# Designing a minibinder against the ribosomal protein uS10

The target is the small ribosomal subunit protein uS10 from Aphidomorpha, the aphid group. The binder is a 70-residue minibinder.

Target sequence: MDMEFKDVENTPTDQKRHKIRITLTSKNIKSLESVCSEMIADIKKRKLPVKGPVRMPTKFLRITTRKTPCGEGSKTWDRFQMRIHKRVIDLKCPSDKVKQITSVNLEPGVIAEVSIASE

Starting binder sequence: GYRERVREFLYRIGDYLMRNDEIDEEEIAAMSLSFARLMDIIMGPEIYYDGKIYIFDTTPDSASVTIEPQ

In silico complex, binder last:
Amino acid sequence: MDMEFKDVENTPTDQKRHKIRITLTSKNIKSLESVCSEMIADIKKRKLPVKGPVRMPTKFLRITTRKTPCGEGSKTWDRFQMRIHKRVIDLKCPSDKVKQITSVNLEPGVIAEVSIASE
Amino acid sequence: GYRERVREFLYRIGDYLMRNDEIDEEEIAAMSLSFARLMDIIMGPEIYYDGKIYIFDTTPDSASVTIEPQ
Repeated sequence: MDMEFKDVENTPTDQKRHKIRITLTSKNIKSLESVCSEMIADIKKRKLPVKGPVRMPTKFLRITTRKTPCGEGSKTWDRFQMRIHKRVIDLKCPSDKVKQITSVNLEPGVIAEVSIASE
Repeated sequence: GYRERVREFLYRIGDYLMRNDEIDEEEIAAMSLSFARLMDIIMGPEIYYDGKIYIFDTTPDSASVTIEPQ
């Protein structure tokens, strides 16, 4: 039967570009914007296709509770709330560069999640 | 103090939500039960998130959740 024709492996096996989605989440909007800007700047410096940041709707977490154990006395509530901000950055890059991009200066309180999809 | 304990609870829920887009009702119920026991509160807290109200009915033995639109 015929030989399998293989060229010299000058094509790195990991040059396939993946759709990568980076989701940045934080309760501190200033930290989130700072990390987001630095990450996008780094991606652009590497000359990779990037879309974003996409601002997802801010979600409010509010907790209300009562101080009084039973119905005695004045009925009072305490309210505590926080805002959860989310930004999404989409890019295409080889998988070997993903770690470099996600190691950009992450401030405490900013959580980065990386999703990798084939083309 | 009381307010610091509520803030700790808020931060625990907040941290969970930052890592998860969806609420696992069993996880939140467990956290709410722990909070109710810590605060010696007969009624669990009301949690408002993403257009929904999570109302917890806690007892020494269990917690249950009712979900209502806001």

Everything said here about structure and binding comes from computer modelling; none of it has been measured.

The site on uS10 is mostly a β-sheet surface. Its greasy part is formed by the target's Leu61, Ile63, Phe80, Met82, Ile84 and Ile111. Around this lie basic residues, including the target's Lys59, Arg62, Arg66 and Lys86, while the target's Asp78 supplies a negative charge at one edge.

The starting binder meets this surface with its first helix and first strand. On the helix, Leu10, Ile13 and Leu17 cover the greasy part, and Met18 reaches the target's Thr25, Ser26 and Ile111. On the strand, the backbones of Glu46 and Tyr48 pair with those of the target's Thr64 and Arg62. Three salt bridges complete the picture: binder Arg3 with target Asp78, binder Asp21 with target Lys86, and binder Asp50 with target Lys59.

Each variant below is compared with the working design, the best found up to that point.

## 1. Aspartate in place of Tyr49

Tyr49 sits on the binder's first strand, where its ring rests against the target's Lys59 and Leu61. The mutation swaps a large aromatic side chain for a small, charged one.

Predicted affinity falls sharply, and the starting binder remains the working design. The model no longer places the variant reliably, so its new contacts cannot be read. Probably aspartate is too small and too polar to replace the ring against Leu61, even with a lysine nearby.

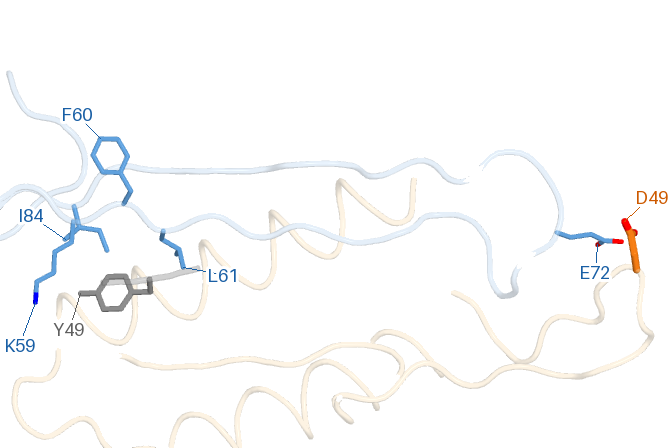
Aspartate in place of Tyr49, laid onto the earlier design's pose, with target residues Lys59, Phe60, Leu61, Glu72 and Ile84; the old side chain is gray, the new one orange and the target's residues blue. Here and below, any dashes link polar atoms that lie close in one sampled model; the text follows the consensus of the predictions, so the two can differ.

## 2. Aspartate in place of Tyr11, tyrosine in place of Pro45

Tyr11, on the helix, lies against the target's Met82. Pro45, on the first strand, only grazes the target's Ile63, Thr64 and Thr65. One mutation removes an aromatic ring and the other adds one.

This variant is predicted to bind better, and it becomes the working design with both mutations. Tyr45 now rests firmly against the target's Ile63 and Thr65, while Asp11 makes only slight contact with Lys27 and Met82. Some helix contacts disappear, including that of Phe9 with the target's Ile63. The larger surface of Tyr45 may outweigh these losses, but the two mutations were not tested apart.

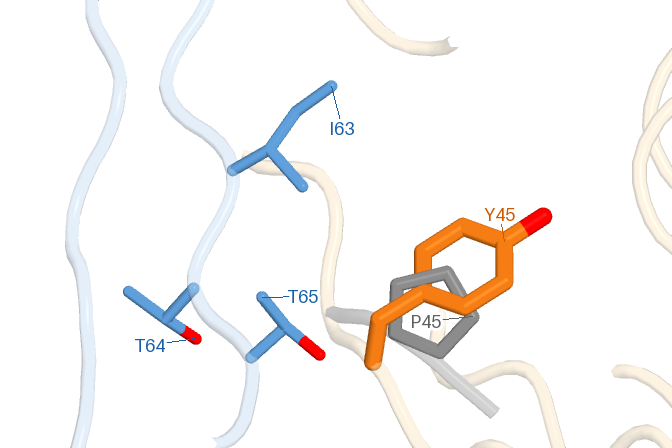
Tyrosine in place of Pro45, with target residues Ile63, Thr64 and Thr65.

## 3. Methionine in place of Leu10

Leu10 is on the helix, against the target's Ile63 and Phe80. Methionine is also hydrophobic, but longer and unbranched.

The mutation is expected to help, and Met10 is carried forward in the working design. It touches the same two target residues as leucine did, so the contacts do not explain the gain. A more flexible side chain may simply fit better here.

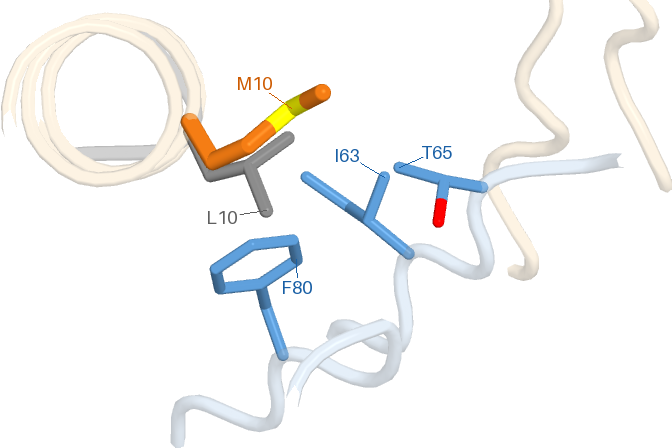
Methionine in place of Leu10, with target residues Ile63, Thr65 and Phe80.

## 4. Glutamate in place of Arg7, glutamine in place of Asp21

Arg7 lies along the target's Phe80 from the helix. Asp21, in the loop after the helix, forms a salt bridge with the target's Lys86. The first mutation reverses a charge and the second removes one.

Predicted binding is reduced, and the working design keeps Arg7 and Asp21. Glu7 hardly reaches Phe80, and Gln21 has only marginal contact with the target's Thr25, Lys59 and Lys86. Neutral glutamine cannot form the salt bridge, which may account for part of the loss; the share due to each mutation is unknown.

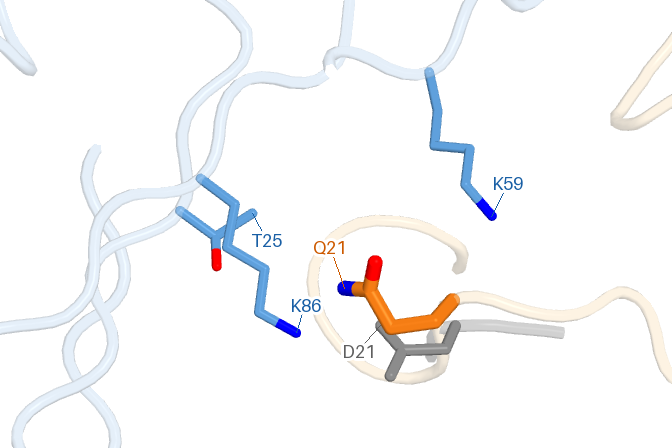
Glutamine in place of Asp21, with target residues Thr25, Lys59 and Lys86.

## 5. Histidine in place of Arg7, asparagine in place of Asp57

Arg7 again starts against the target's Phe80. Asp57, on the binder's second strand, has no lasting contact with the target in this working design.

The variant is predicted to bind worse, so neither mutation is kept. His7 still rests against Phe80, and Asn57 is as free of the target as Asp57 was. The contacts therefore leave the drop unexplained, though both mutations alter the binder's charge.

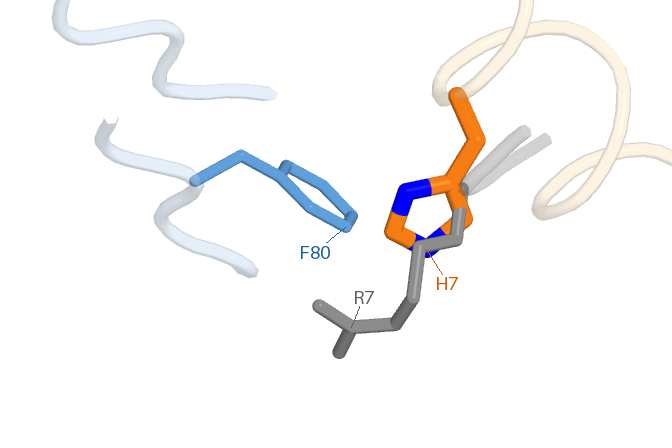
Histidine in place of Arg7, with target residue Phe80.

## 6. Alanine in place of Met18

Met18 lies near the end of the helix and spans the target's Thr25, Ser26, Lys27 and Ile111. Alanine keeps the position hydrophobic but cuts the side chain to a single carbon.

Predicted affinity decreases, and Met18 stays in the working design. Ala18 holds on to Thr25 alone. Asp11 gains a salt bridge with the target's Lys27, yet this does not make up the difference. The likely cause is lost reach, since alanine is too short to cover the same surface.

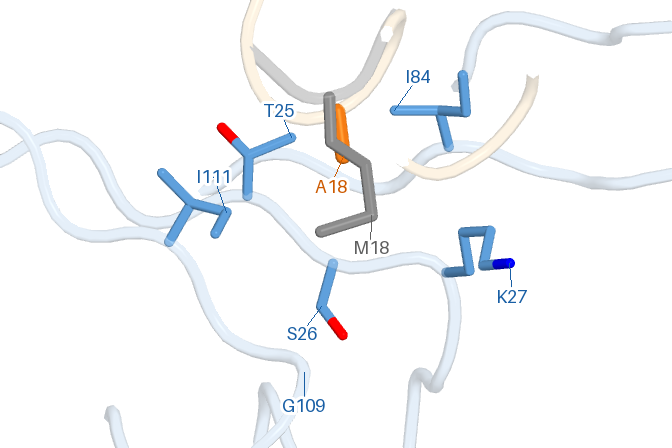
Alanine in place of Met18, with target residues Thr25, Ser26, Lys27, Ile84, Gly109 and Ile111.

## 7. Glycine in place of Ile13, asparagine in place of Phe56

Ile13 faces the target's Ile63 from the middle of the helix. Phe56, on the second strand, has no lasting contact with the target. Both mutations remove hydrophobic bulk.

Predicted affinity drops steeply, and the working design is unchanged. No trustworthy placement of the variant emerges. Glycine has no side chain to offer Ile63 and also tends to loosen helices, but the loss of Phe56 could matter as well.

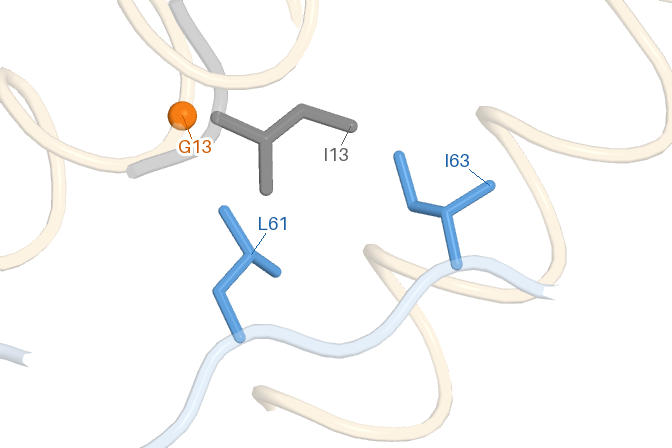
Glycine in place of Ile13, with target residues Leu61 and Ile63.

## 8. Valine in place of Ile13

Here the same isoleucine, set against the target's Ile63, changes alone. Valine has a similar branched shape with one carbon fewer.

The mutation is expected to hurt, and Ile13 is retained. Val13 still meets Ile63, and the binder's Leu17 even picks up the target's Ile84. The missing carbon may leave the contact less well filled.

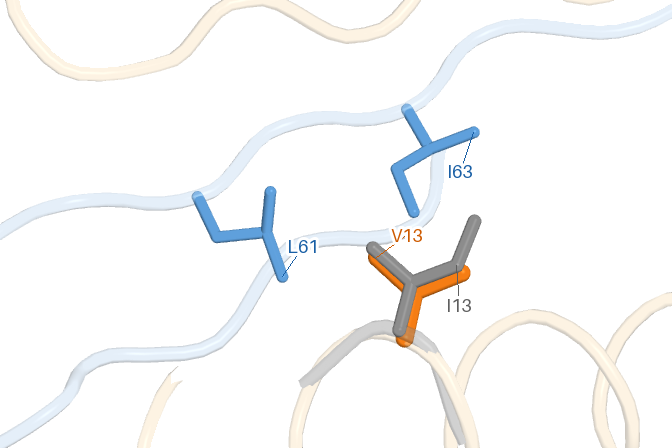
Valine in place of Ile13, with target residues Leu61 and Ile63.

## 9. Glutamate in place of Asp15, serine in place of Asp57

Asp15, on the helix, forms a salt bridge with the target's Lys27. Asp57 still has no lasting contact. The first mutation keeps the charge and lengthens the side chain; the second removes a charge.

Predicted binding is much reduced, and both aspartates stay. Glu15 has no stable partner on the target, and Ser57 has none either, while Met18 gains contact with the target's Ile84. The longer acid may not suit the position facing Lys27, though the change at 57 clouds that reading.

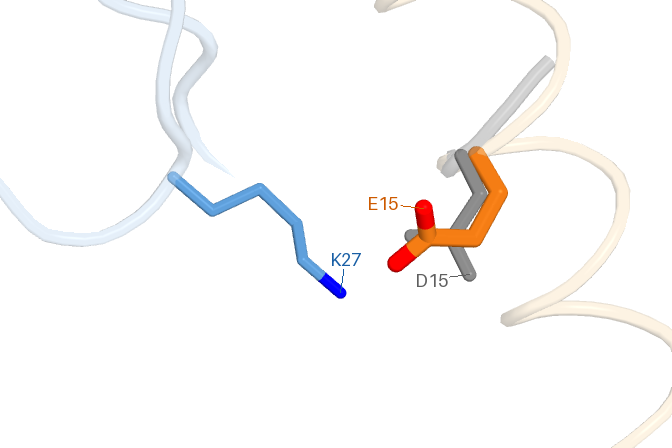
Glutamate in place of Asp15, with target residue Lys27.

## 10. Glutamate in place of Asp21

Asp21 holds its salt bridge with the target's Lys86. This mutation, made alone, lengthens the side chain and preserves its charge.

Predicted binding is essentially unchanged, and the working design keeps aspartate. Glu21 makes the same salt bridge with Lys86. The charge seems to matter more here than the exact length of the side chain carrying it.

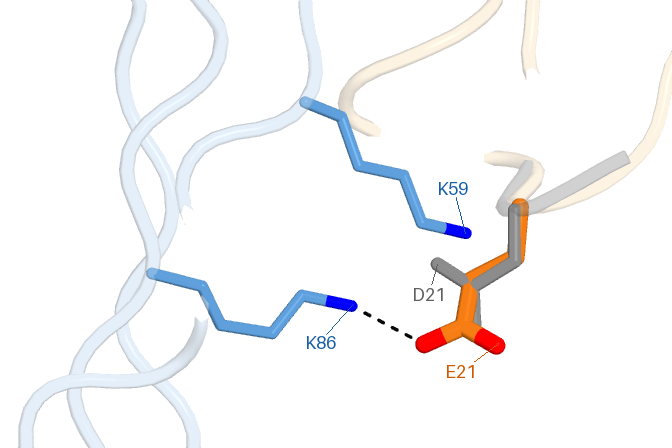
Glutamate in place of Asp21, with target residues Lys59 and Lys86.

## 11. Leucine in place of Ile13

Ile13 rests against the target's Ile63. Leucine has the same number of carbons, branched at a different point.

Predicted affinity falls, and isoleucine remains. Leu13 turns to the target's Leu61 instead of Ile63. Nearby, Tyr2 gains a hydrogen bond to the target's Thr65, Arg3 touches Phe80 and Phe9 touches Ile63, but these additions do not rescue the variant. Shape, and not just greasiness, appears to count at this position.

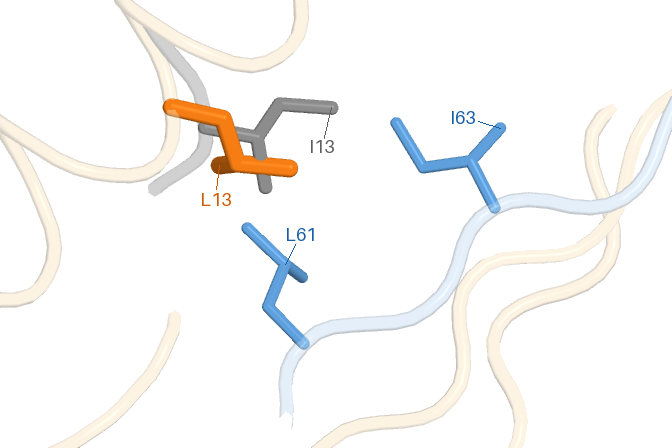
Leucine in place of Ile13, with target residues Leu61 and Ile63.

## 12. Glycine in place of Met18, tryptophan in place of Ile42

Met18 covers the target's Thr25, Ser26, Lys27 and Ile111. Ile42, in a loop, only skims the target's Pro69. One mutation strips away a side chain and the other installs the largest one available.

The variant is predicted to bind far worse, and neither mutation is adopted. Gly18 has little more than passing contact with Thr25 and Ile111, and Trp42 gains nothing beyond the slight touch on Pro69. Losing the methionine side chain is the likelier cause, although tryptophan cannot be cleared.

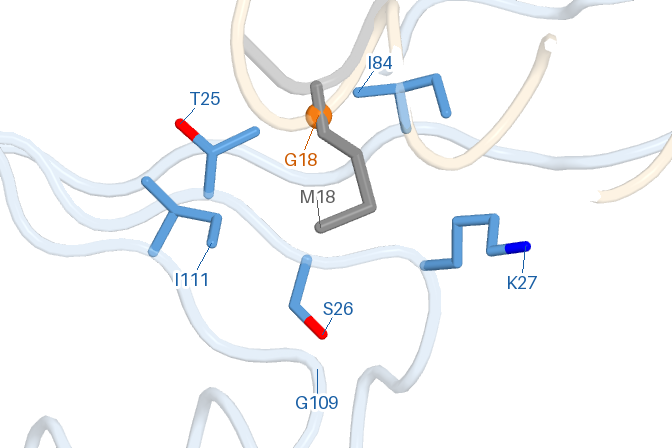
Glycine in place of Met18, with target residues Thr25, Ser26, Lys27, Ile84, Gly109 and Ile111.

## 13. Leucine in place of Tyr2, glutamate in place of Asp50

Tyr2, near the start of the helix, has only a faint contact with the target's Thr68. Asp50, in the loop after the first strand, forms a salt bridge with the target's Lys59.

Predicted binding is improved, and both mutations enter the working design. Leu2 has no lasting contact with the target. Glu50 stays against Lys59 without a clear salt bridge, while Asp21 now forms one with Lys59. Keeping negative charge around this lysine may help, but the two mutations cannot be separated.

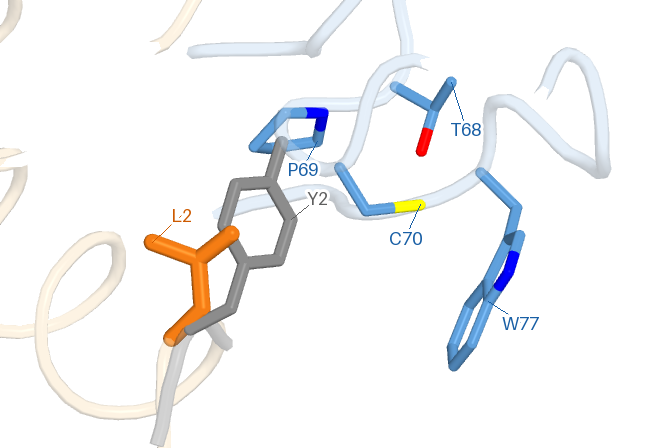
Leucine in place of Tyr2, with target residues Thr68, Pro69, Cys70 and Trp77.

## 14. Leucine in place of Asp11, leucine in place of Glu46

The backbone of Asp11 hydrogen-bonds to the target's Lys27. Glu46 pairs backbone to backbone with the target's Thr64, and its side chain lies against the target's Arg66. Both mutations replace an acid with a hydrophobic residue.

The variant is predicted to bind worse, and both acids are kept. Leu11 loses the hydrogen bond and merely skirts Lys27 and Met82. Leu46 keeps the pairing with Thr64 but not the contact with Arg66, and Asp57 loses a salt bridge with that same arginine. Less negative charge facing a basic region is a plausible reason.

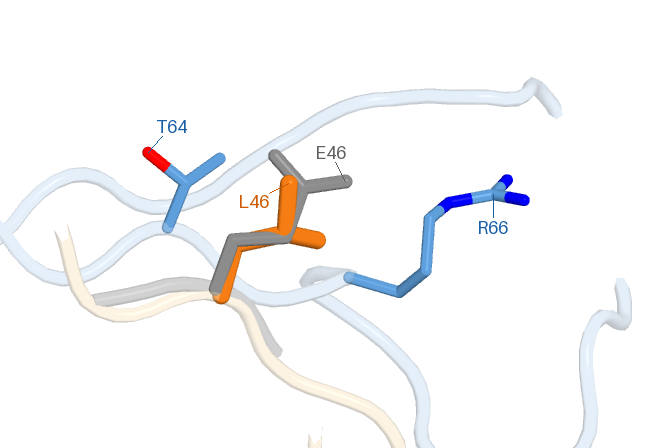
Leucine in place of Glu46, with target residues Thr64 and Arg66.

## 15. Valine in place of Ile47, proline in place of Glu50

Ile47, on the first strand, sits against the target's Ile63. Glu50 lies against the target's Lys59. The first mutation trims one carbon; the second exchanges a flexible acid for a rigid, uncharged residue.

Predicted affinity collapses, and the working design stands. The variant has no dependable placement on the target. Proline restricts the backbone and may disturb the end of the strand, but the change at 47 could contribute too.

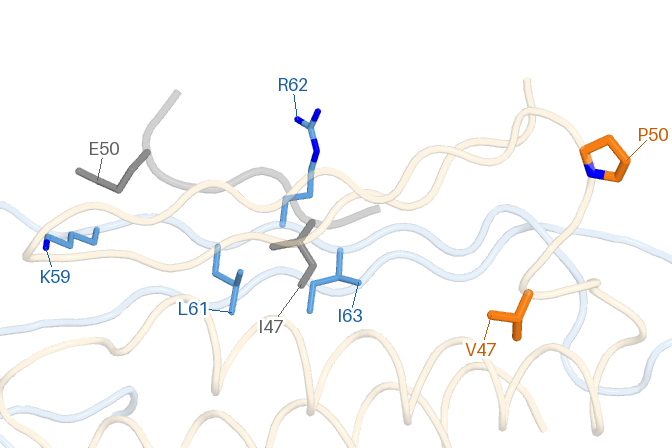
Valine in place of Ile47 and proline in place of Glu50, laid onto the earlier design's pose, with target residues Lys59, Leu61, Arg62 and Ile63.

## 16. Histidine in place of Met18, tyrosine in place of Glu46

Met18 spans the target's Thr25, Ser26, Lys27 and Ile111, while Glu46 pairs with Thr64 and lies against Arg66. Both positions receive a ring.

A large loss of predicted affinity follows, and neither mutation is kept. The modelled position is too uncertain to interpret. Histidine is more polar than methionine and may suit the surface near Ile111 poorly; losing the acid at 46 may also hurt.

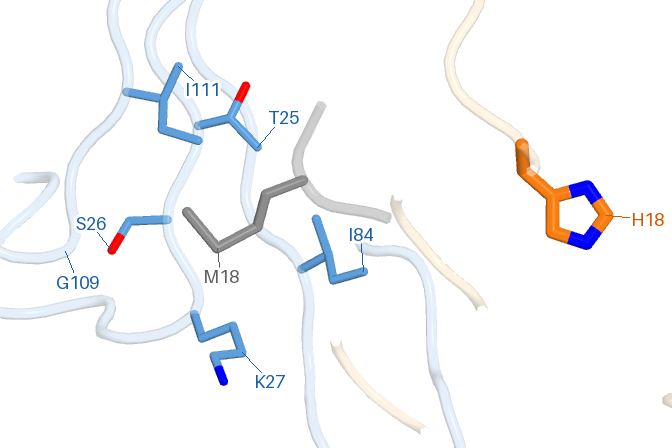
Histidine in place of Met18, laid onto the earlier design's pose, with target residues Thr25, Ser26, Lys27, Ile84, Gly109 and Ile111.

## 17. Phenylalanine in place of Asp21, isoleucine in place of Phe56

Asp21 now bridges two of the target's lysines, Lys59 and Lys86. Phe56 grazes the target's Arg66. The mutations put an aromatic ring where a charge was, and a smaller hydrophobic residue where a ring was.

The variant is expected to bind much worse, and it is set aside. Phe21 does find contacts, with the target's Met56, Lys59, Ile84 and Lys86, but both salt bridges go. Along the helix, Ile13 and Leu17 lose their greasy contacts, while Arg3, Val6 and Phe9 gain some. Extra contact by the ring probably does not repay the lost charge pairing, though Ile56 may share the blame.

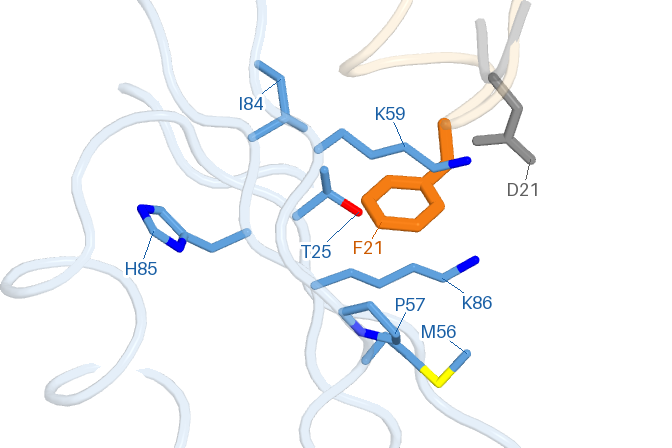
Phenylalanine in place of Asp21, with target residues Thr25, Met56, Pro57, Lys59, Ile84, His85 and Lys86.

## The final design

The best design is the one reached in the thirteenth variant. It differs from the start by Leu2, Met10, Asp11, Tyr45 and Glu50, and its predicted affinity is far higher than that of the starting binder.

Final binder sequence: GLRERVREFMDRIGDYLMRNDEIDEEEIAAMSLSFARLMDIIMGYEIYYEGKIYIFDTTPDSASVTIEPQ

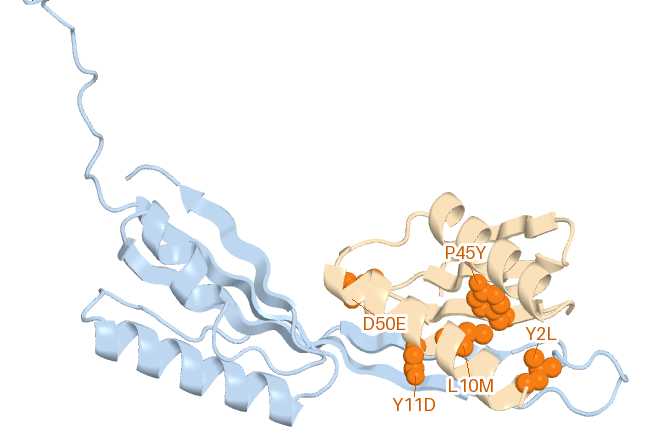
The whole final complex, with the target in pale blue, the binder in pale orange and the side chains that differ from the start as orange spheres.

## What this target wants from a binder

The predictions favor a helix that presents hydrophobic side chains of well-chosen shape. At position 13, isoleucine is preferred to valine and leucine, each tested alone. At position 18, a long methionine is preferred: alanine alone weakens predicted binding, and glycine and histidine did worse still, each alongside a second mutation. Methionine is also favored over leucine at position 10.

On the first strand, Tyr49 matters, and aspartate there is to be avoided. Tyr45 is promising, though it arrived together with Asp11. The backbone pairing of this strand with the target's sheet is worth preserving, and proline at position 50 looks risky.

The target's lysines and arginines call for acids around the greasy center. Position 21 accepts aspartate or glutamate about equally, while glutamine and phenylalanine appeared only in weaker double variants. Aspartate at 15 and glutamate at 46 also look valuable, and arginine at 7 seems better left alone, but every test at these three positions included another mutation. The overall advice is to match shape at the center, keep negative charge near the basic rim, and not assume that more contact means better predicted binding.